Designing a minibinder against TTC28

A lysine stood out on the helical surface of TTC28 from Bugula neritina, where two aspartates and an asparagine of the starting binder converged on its positive charge. The binder was a 63-residue miniprotein with three helices, and the target sequence may represent just one domain of the protein.

Target: MSWVMCITTWVNTARHWNTTQNIATSCKHIGVVYHKMGEYGKALEYQKKSLNMKLAVYGTEARHASIAASYNTIGLVYDNMGEYGKALEYHTKSLEMYLAVYGTEATHADIAASYNNIVAVKGRSEDL

Starting design: VPSSRRRSKKELDRAYIRSVRADNRADGEGDSMLSPEAYRLAKAAIRAETGLSDDEIDRILAD

A model of the two together, with the target as the first chain:
């Protein structure tokens, strides 16, 4: 009896995780389409929905490269919108997450990209 | 920073797509490309959301 309940709970949890992952992936790609159409407000909305679904699956304190990538993507949308303060905020969150995942001494393309995005945004905000 | 050194919208768009592909890789979709099933599901969701045709969606996502 109890192991049947444990298995049923595990299967339901796994099914929820897979469904939420599919929705997060779909939202992410809806965001790509809106970004390409120049609809940056909607692109931002869907990228944040994708991030929130990942946080629900992994937990808000989770360390995951996919969460870091979502922060980076949101920062790039804000950069395109000219909202450089928010772009910097999200690129910083992205860098901190990549460092937490890969370690502060790791050489990794995603860490380098995060640094480059921060530098680029700081240059634009200082020009304004 | 001179305006000629600022990232253009084209450069930002490329960075955006690269970031999404890094996300897909981290999610365990394999390489930076979606599996055929994940692609079909995403395209159906885009079609339902935007009303775009399959050809338009394929063109946009291939860029």
């Amino acid at each position: 009896m109890s192991w049947v309940m444990c298995i049923t709970t595990w299967v339901n949890t796994a099914r929820h995780w897979n469904t939420t992952q599919n929705i997060a992936t779909s939202c992410k790609h809806i965001g790509v389409v809106y970004h390409k159409m120049g609809e940056y407000g909607k692109a931002l909305e869907y990228q944040k929905k994708s991030l929130n679904m990942k946080l629900a699956v992994y937990g808000t304190e989770a360390r995951h490269a996919s969460i870091a990538a979502s922060y980076n993507t949101i920062g790039l949308v804000y950069d395109n919108m000219g909202e450089y303060g928010k772009a910097l905020e999200y690129h910083t969150k992205s860098l901190e997450m990549y460092l937490a995942v890969y370690g502060t001494e790791a050489t990794h393309a995603d860490i380098a990209a995060s640094y480059n995005n921060i530098v680029a945004v700081k240059g634009r905000s200082e020009d304004l | 920073v001179p305006s000629s050194r600022r990232r253009s919208k084209k450069e930002l768009d490329r960075a955006y797509i690269r970031s999404v592909r890094a996300d897909n890789r981290a999610d365990g979709e394999g390489d930076s490309m979606l599996s055929p099933e994940a692609y079909r599901l995403a395209k159906a969701a885009i079609r339902a959301e935007t009303g775009l045709s399959d050809d338009e969606i394929d063109r946009i996502l291939a860029d």

That lysine was the target's Lys28. The binder's first helix ran past it and on toward the target's His35, Leu76 and Asn80. Its second helix lay along the target's His29, Ile30 and Tyr34, and its third reached Val33 and Lys36. All structures and outcomes here came from computational prediction, and none was verified by experiment.

At each step, a script made one or more substitutions in the incumbent, the best design so far, and the variant was compared with it. Substituted residues always belong to the binder, and the partners they touch belong to the target.

Step 1. Ala26Tyr replaced a first-helix alanine that rested against the target's Ala65 and Ser66, while Leu52Val shortened a loop residue that grazed Val33 and Met37. Predicted binding was much weaker, and the starting design stayed. The variant could not be placed on the target with confidence. A tyrosine may have been too bulky for the space the alanine occupied, although the two substitutions could not be separated.

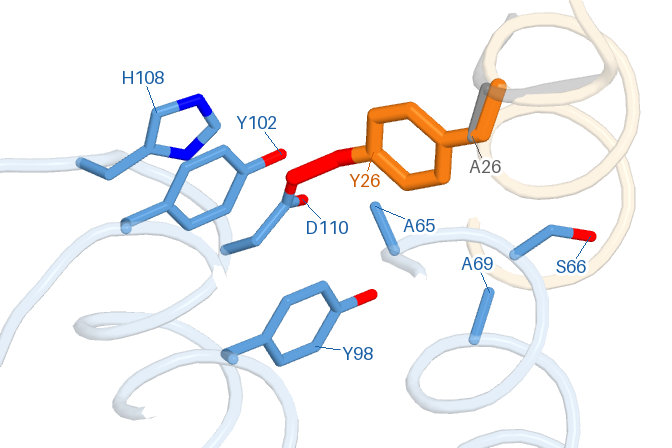
Ala26Tyr near the target's Ala65, Ser66 and Ala69, with the old side chain in gray, the new one in orange and target residues in blue. Here and below, any dashes link polar atoms that lie close in one sampled model; the discussion ignores those that don't recur across predictions.

Step 2. Ser8Thr, Lys9Arg, Ala38Pro and Tyr39Met came together. Only Lys9, in the first helix, had a steady contact, a hydrogen bond to the backbone of the target's Asn80. The modelled interface improved, and all four were carried forward. Arg9 bonded instead to the target's Tyr40 and Lys36 backbone, while Thr8 remained free in its loop. In the second helix, Pro38 settled against Asn22 and Thr25, and Met39 against His29. Engaging these idle positions plausibly helped, but no single substitution could be credited.

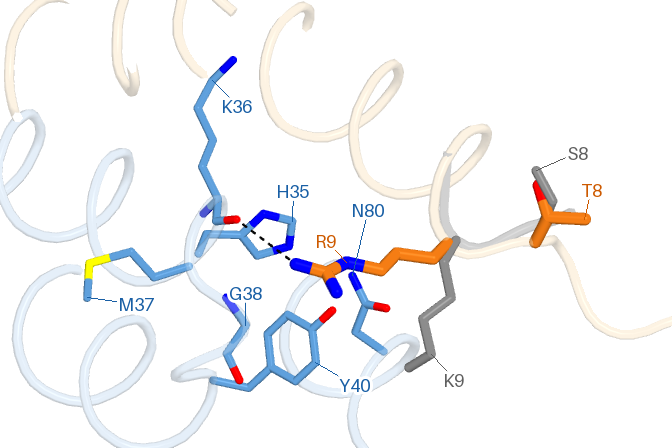
Lys9Arg and Ser8Thr, with the target's Lys36, Tyr40 and Asn80.

Step 3. Ala45Val enlarged a second-helix residue that just brushed the target's Ile30. Asp63Arg reversed the charge of the last residue, whose backbone hydrogen-bonded to Lys36. The pair outperformed the incumbent in silico and took its place. Val45 nestled against Ile30 and Tyr46, Arg63 kept the backbone bond, and the binder's Glu49 gained a salt bridge to the target's Lys42. Filling a hydrophobic gap was a reasonable explanation, though the terminal change may also have contributed.

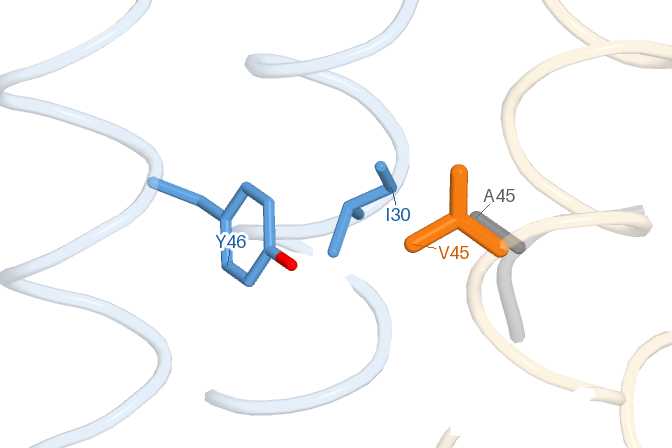
Ala45Val beside the target's Ile30 and Tyr46.

Step 4. This step combined Arg7Tyr, Asn24Asp, Met39Tyr and Val45Ala. Arg7, in the opening loop, had paired with the target's Asp79, bonded to Asn117 and touched Ala120. Asn24 had bonded to Lys28, Met39 had touched His29, and Val45 had met Ile30 and Tyr46. Computed binding went down sharply, so none was kept. Asp24 formed a salt bridge with Lys28 and bonded to His29, but Tyr7 lost Asp79, Tyr39 found no stable partner and Ala45 no longer reached Tyr46. A new charge pair evidently did not guarantee a better design.

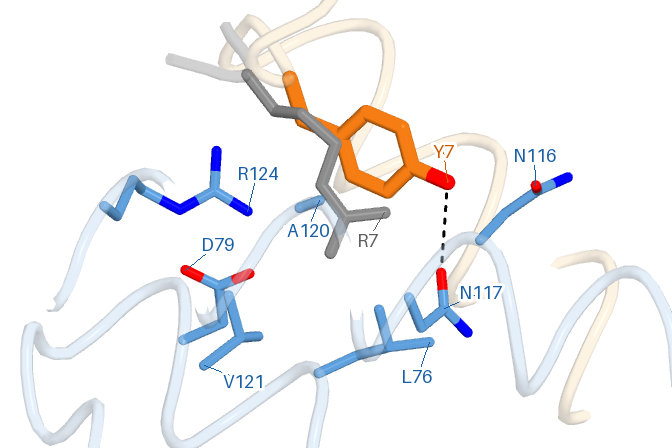
Arg7Tyr among the target's Asp79, Asn117, Ala120 and Arg124.

Step 5. Leu12Phe was made alone, at a first-helix position where leucine leaned on the target's Asp79 and Asn80. Predicted binding was stronger, and this variant became the incumbent. Phe12 kept Asn80 and reached His35, Tyr40, Leu76 and Val77. The broad ring probably suited this patch of aromatic and aliphatic side chains, covering nonpolar surface that leucine had left unused.

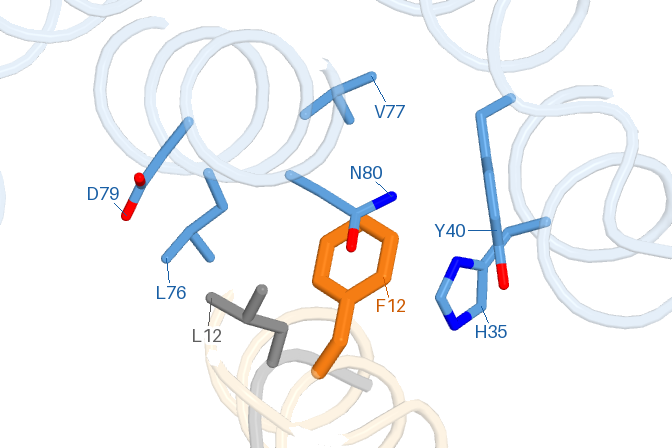
Leu12Phe with the target's His35, Tyr40, Leu76, Val77 and Asn80.

Step 6. Arg5Asn, Tyr16Glu, Asp27Asn and Ile57Leu were introduced together. Tyr16, in the first helix, had lain among the target's Val32, His35, Thr73 and Val77, hydrogen-bonding to Gln47 and the Gly31 backbone. Asp27 had engaged Lys28 and Tyr58, while Arg5 and Ile57 only skimmed Arg124 and Val33, respectively. The modelled interface deteriorated severely, and the incumbent stood. Glu16 held only Val32 and His35, and Asn27 bonded to Gln21 and Tyr58 but gave up the Lys28 salt bridge. Both that loss and a charge placed in a largely nonpolar pocket were plausible causes.

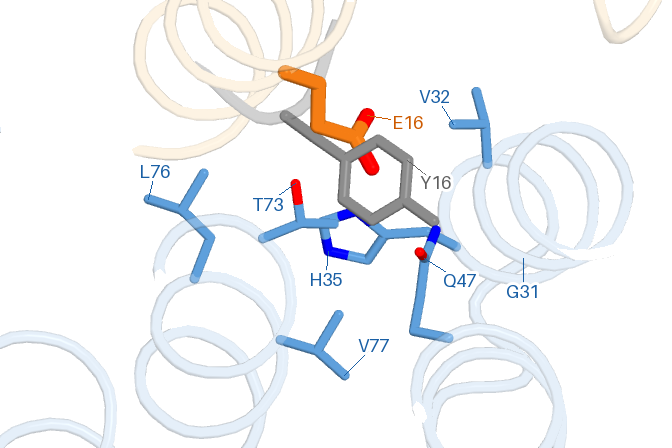
Tyr16Glu with the target's Gly31, Val32, His35, Gln47 and Thr73.

Step 7. Val1Thr added a hydroxyl to the binder's first residue, which had no lasting contact with the target. Computed binding was essentially unchanged, and valine stayed. Thr1 found no partner either, as might be expected of a loose chain end.

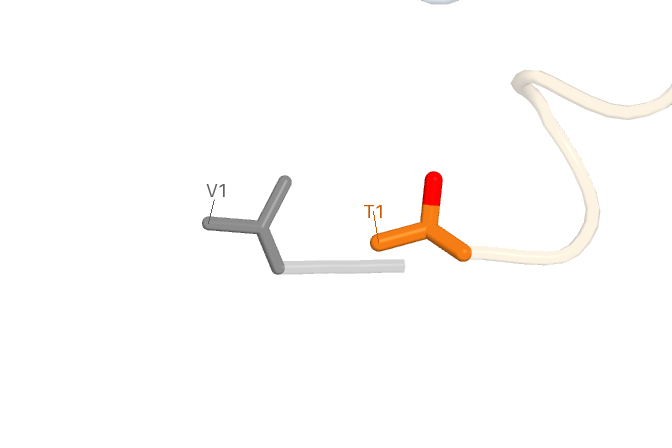
Val1Thr, with the old binder laid onto the new pose and no target residue near enough to draw.

Step 8. Arg63Lys exchanged one positive residue for another at the opposite end, where arginine bonded to the target's Lys36 through its own backbone and also to the backbone of Lys36. The variant performed about equally in silico and was not adopted. Lys63 kept only the first of these bonds, suggesting that arginine's extra interaction mattered little.

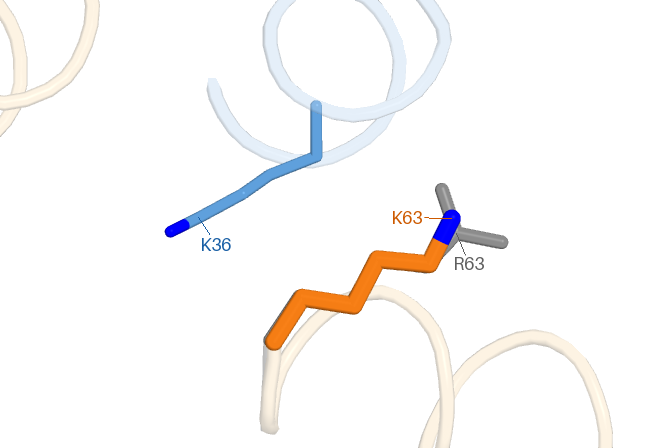
Arg63Lys next to the target's Lys36.

Step 9. Ile46Val trimmed a second-helix side chain that sat against the target's Ile30 and Val33. Predicted binding held roughly level, leaving isoleucine in place. Val46 touched the same partners, so either branched hydrophobic residue seemed adequate.

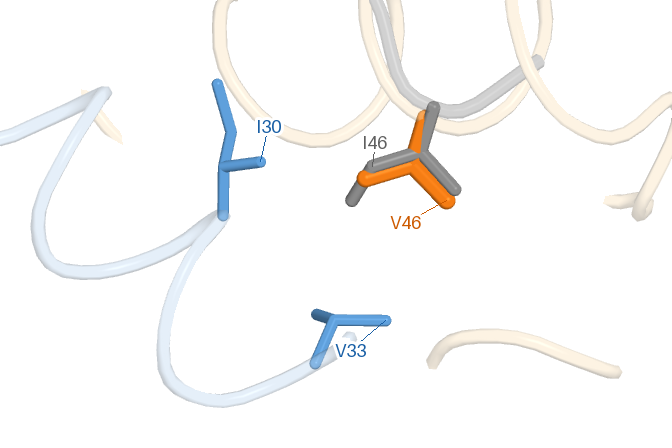
Ile46Val against the target's Ile30 and Val33.

Step 10. Tyr16Ile, made alone, replaced the tyrosine that spanned the target's Val32, His35, Thr73 and Val77 and bonded to Gly31 and Gln47. The substitution was expected to reduce affinity and was dropped. Ile16 touched His35, Thr73 and Leu76 but made no hydrogen bonds, and the binder's neighboring Phe12 slipped away from His35 and Tyr40. Hydrophobicity alone appeared insufficient: the pocket seemed to favor a long ring with a polar tip.

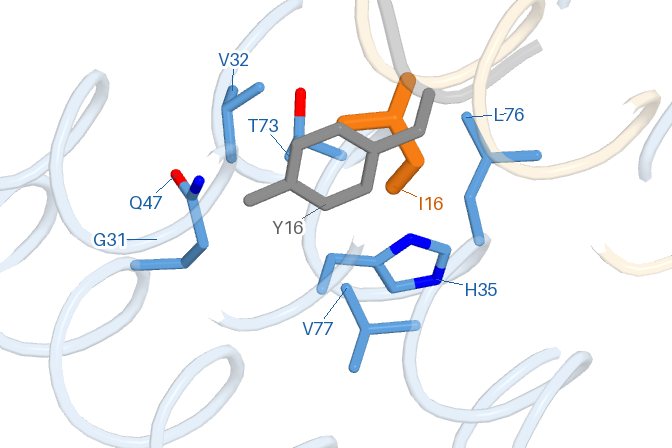
Tyr16Ile with the target's Gly31, His35, Gln47, Thr73 and Leu76.

Step 11. Pro2Ser altered a loop residue with no steady partner, and Phe12Ile replaced the ring lying against the target's His35, Tyr40, Leu76, Val77 and Asn80. This variant underperformed in silico, so the incumbent remained. Ser2 stayed unengaged, while Ile12 touched Leu76, Asp79 and Asn80, much like the original leucine. Losing His35, Tyr40 and Val77 from this position was the likelier cause, in keeping with step 5.

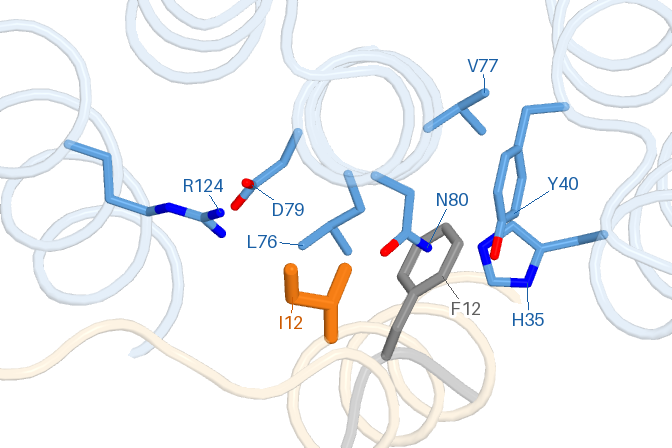
Phe12Ile with the target's His35, Tyr40, Leu76, Asp79 and Asn80.

Step 12. Arg5Pro stiffened the opening loop at a residue that made only glancing contact with the target's Arg124. The modelled interface neither improved nor deteriorated appreciably, and arginine was retained. The backbone of Pro5 bonded to Arg124, while the binder's Ser4 let go of the target's Asp127. Contacts in this loop seemed readily interchangeable.

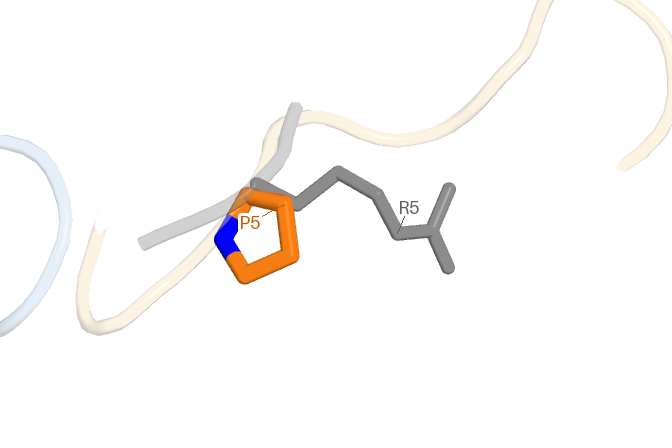
Arg5Pro, with no target residue close enough to be drawn.

Step 13. Tyr16Asn was paired with Pro38Thr. The tyrosine had filled its pocket and bonded to the target's Gly31 and Gln47; the proline had touched Asn22 and Thr25, with a backbone bond to Ser26. Predicted binding was far weaker, and both were discarded. Asn16 kept only His35, Thr38 kept only Thr25, and the binder's Phe12 lost His35, Tyr40 and Leu76. Asparagine was probably too short to fill the pocket or support the adjacent ring, though Pro38Thr may have added to the damage.

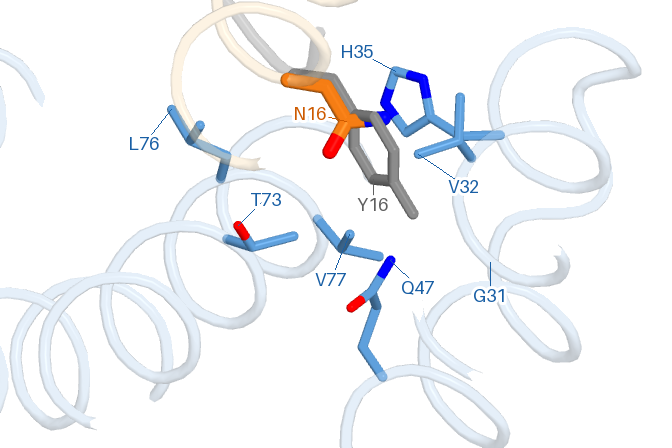
Tyr16Asn with the target's Gly31, Val32, His35 and Gln47.

Step 14. Arg7Tyr returned, this time alone. The arginine had formed a salt bridge with the target's Asp79 and bonded to Asn117, but also sat near the like-charged Arg124. Computed binding hardly moved, and the incumbent stayed. Tyr7 only brushed Leu76, Asn117 and Arg124, so relief from repulsion may have offset the lost bonds. This suggested that the other substitutions drove the decline in step 4, although the incumbent had since changed.

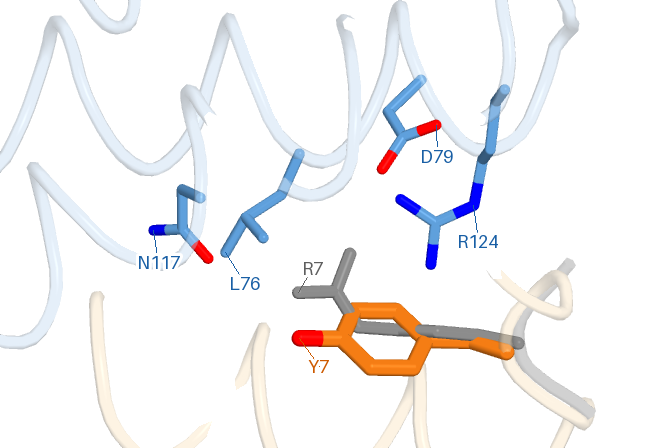
Arg7Tyr near the target's Leu76, Asp79, Asn117 and Arg124.

Step 15. Phe12Ile was combined with Leu41Gly, changing both the ring on the target's His35 and Tyr40 patch and a second-helix leucine that rested on Ser26. Computed binding fell steeply, and neither was kept. Ile12 made the same contacts as in step 11, and Gly41 scarcely reached Ser26. The larger drop here pointed toward the glycine, which removed packing and may have loosened the helix.

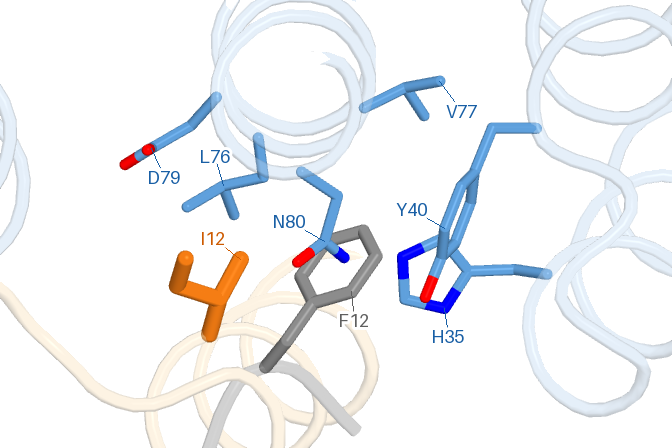
Phe12Ile with the target's His35, Tyr40, Leu76, Val77 and Asn80.

Step 16. Phe12Glu put an acid where the ring had covered the target's His35, Tyr40, Leu76, Val77 and Asn80, and Leu34Ile changed a loop residue lacking a steady partner. Together they were expected to reduce affinity, and the incumbent was kept. Glu12 bonded to Tyr40 and touched Asn80, while Ile34 grazed His29. A hydrogen bond apparently could not replace the ring's broad nonpolar contact.

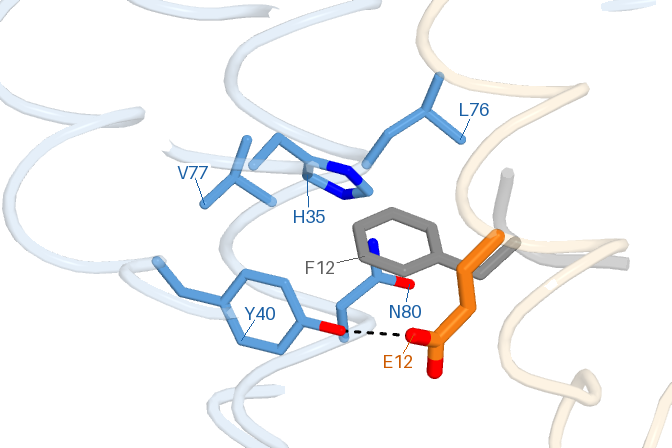
Phe12Glu with the target's His35, Tyr40, Leu76 and Asn80.

Step 17. Arg9Lys, Tyr16His, Ala42Leu and Glu49Arg were made together. Arg9 had bonded to the target's Lys36 backbone, and Tyr16 to Gly31 and Gln47. In the second helix, Ala42 had fitted against Ser26 and Ile30, and Glu49 had bonded to Tyr34 and Tyr46. The variant underperformed by a wide margin in silico and was set aside. No reliable binding arrangement emerged, so contacts could not explain the result. A shorter ring, crowding at position 42 and charge reversal at 49 were all candidates.

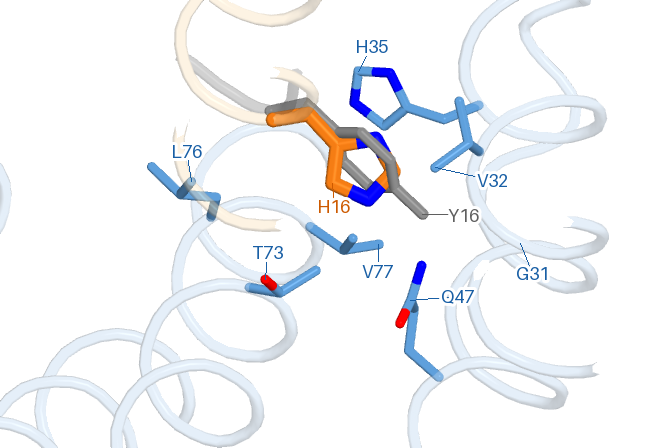
Tyr16His with the target's Gly31, Val32, His35 and Gln47.

The best design overall was the incumbent from step 5, carrying Ser8Thr, Lys9Arg, Leu12Phe, Ala38Pro, Tyr39Met, Ala45Val and Asp63Arg. Its predicted binding was far stronger than that of the starting design, and its interface was modelled with confidence.

Final design: VPSSRRRTRKEFDRAYIRSVRADNRADGEGDSMLSPEPMRLAKAVIRAETGLSDDEIDRILAR

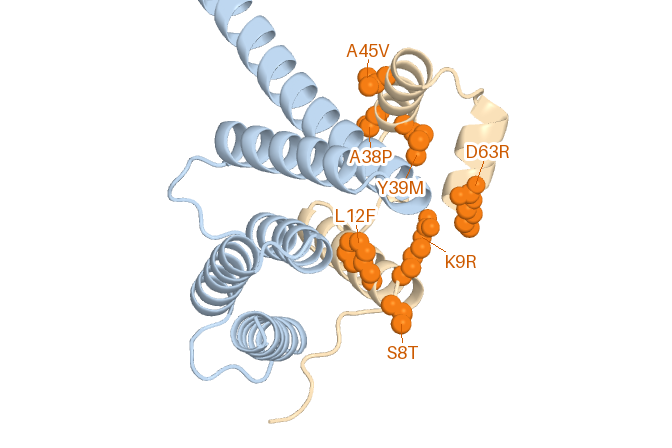
The whole final complex, with the target in pale blue, the binder in pale orange and side chains that differ from the start as orange spheres.

Above all, the predictions favored two aromatic residues on the binder's first helix. Phenylalanine at 12 covered the target's His35, Tyr40, Leu76 and Val77, and tyrosine at 16 combined packing with hydrogen bonds to Gly31 and Gln47. Every variant that replaced either ring fared worse in silico.

Farther along, the modelled interface turned polar. The binder's Asp23, Asn24 and Asp27 surrounded the target's Lys28, Asp23 also paired with Lys54, and Ser19 bonded to Asn72 and Thr73. None was varied alone, so their value was inferred mainly from contacts. On the second helix, the favored design placed Pro38 and Met39 by the target's Thr25 and His29, compact hydrophobic residues at 42, 45 and 46 against Ile30, and Glu49 beside Tyr34 and Tyr46.

The predictions argued against smaller or charged residues at binder positions 12 and 16 and, more tentatively, against bulk at 26 or 42, glycine at 41 and removal of the acids at 27 and 49. The substitutions tried singly at 1, 5, 7, 46 and 63 made little computed difference.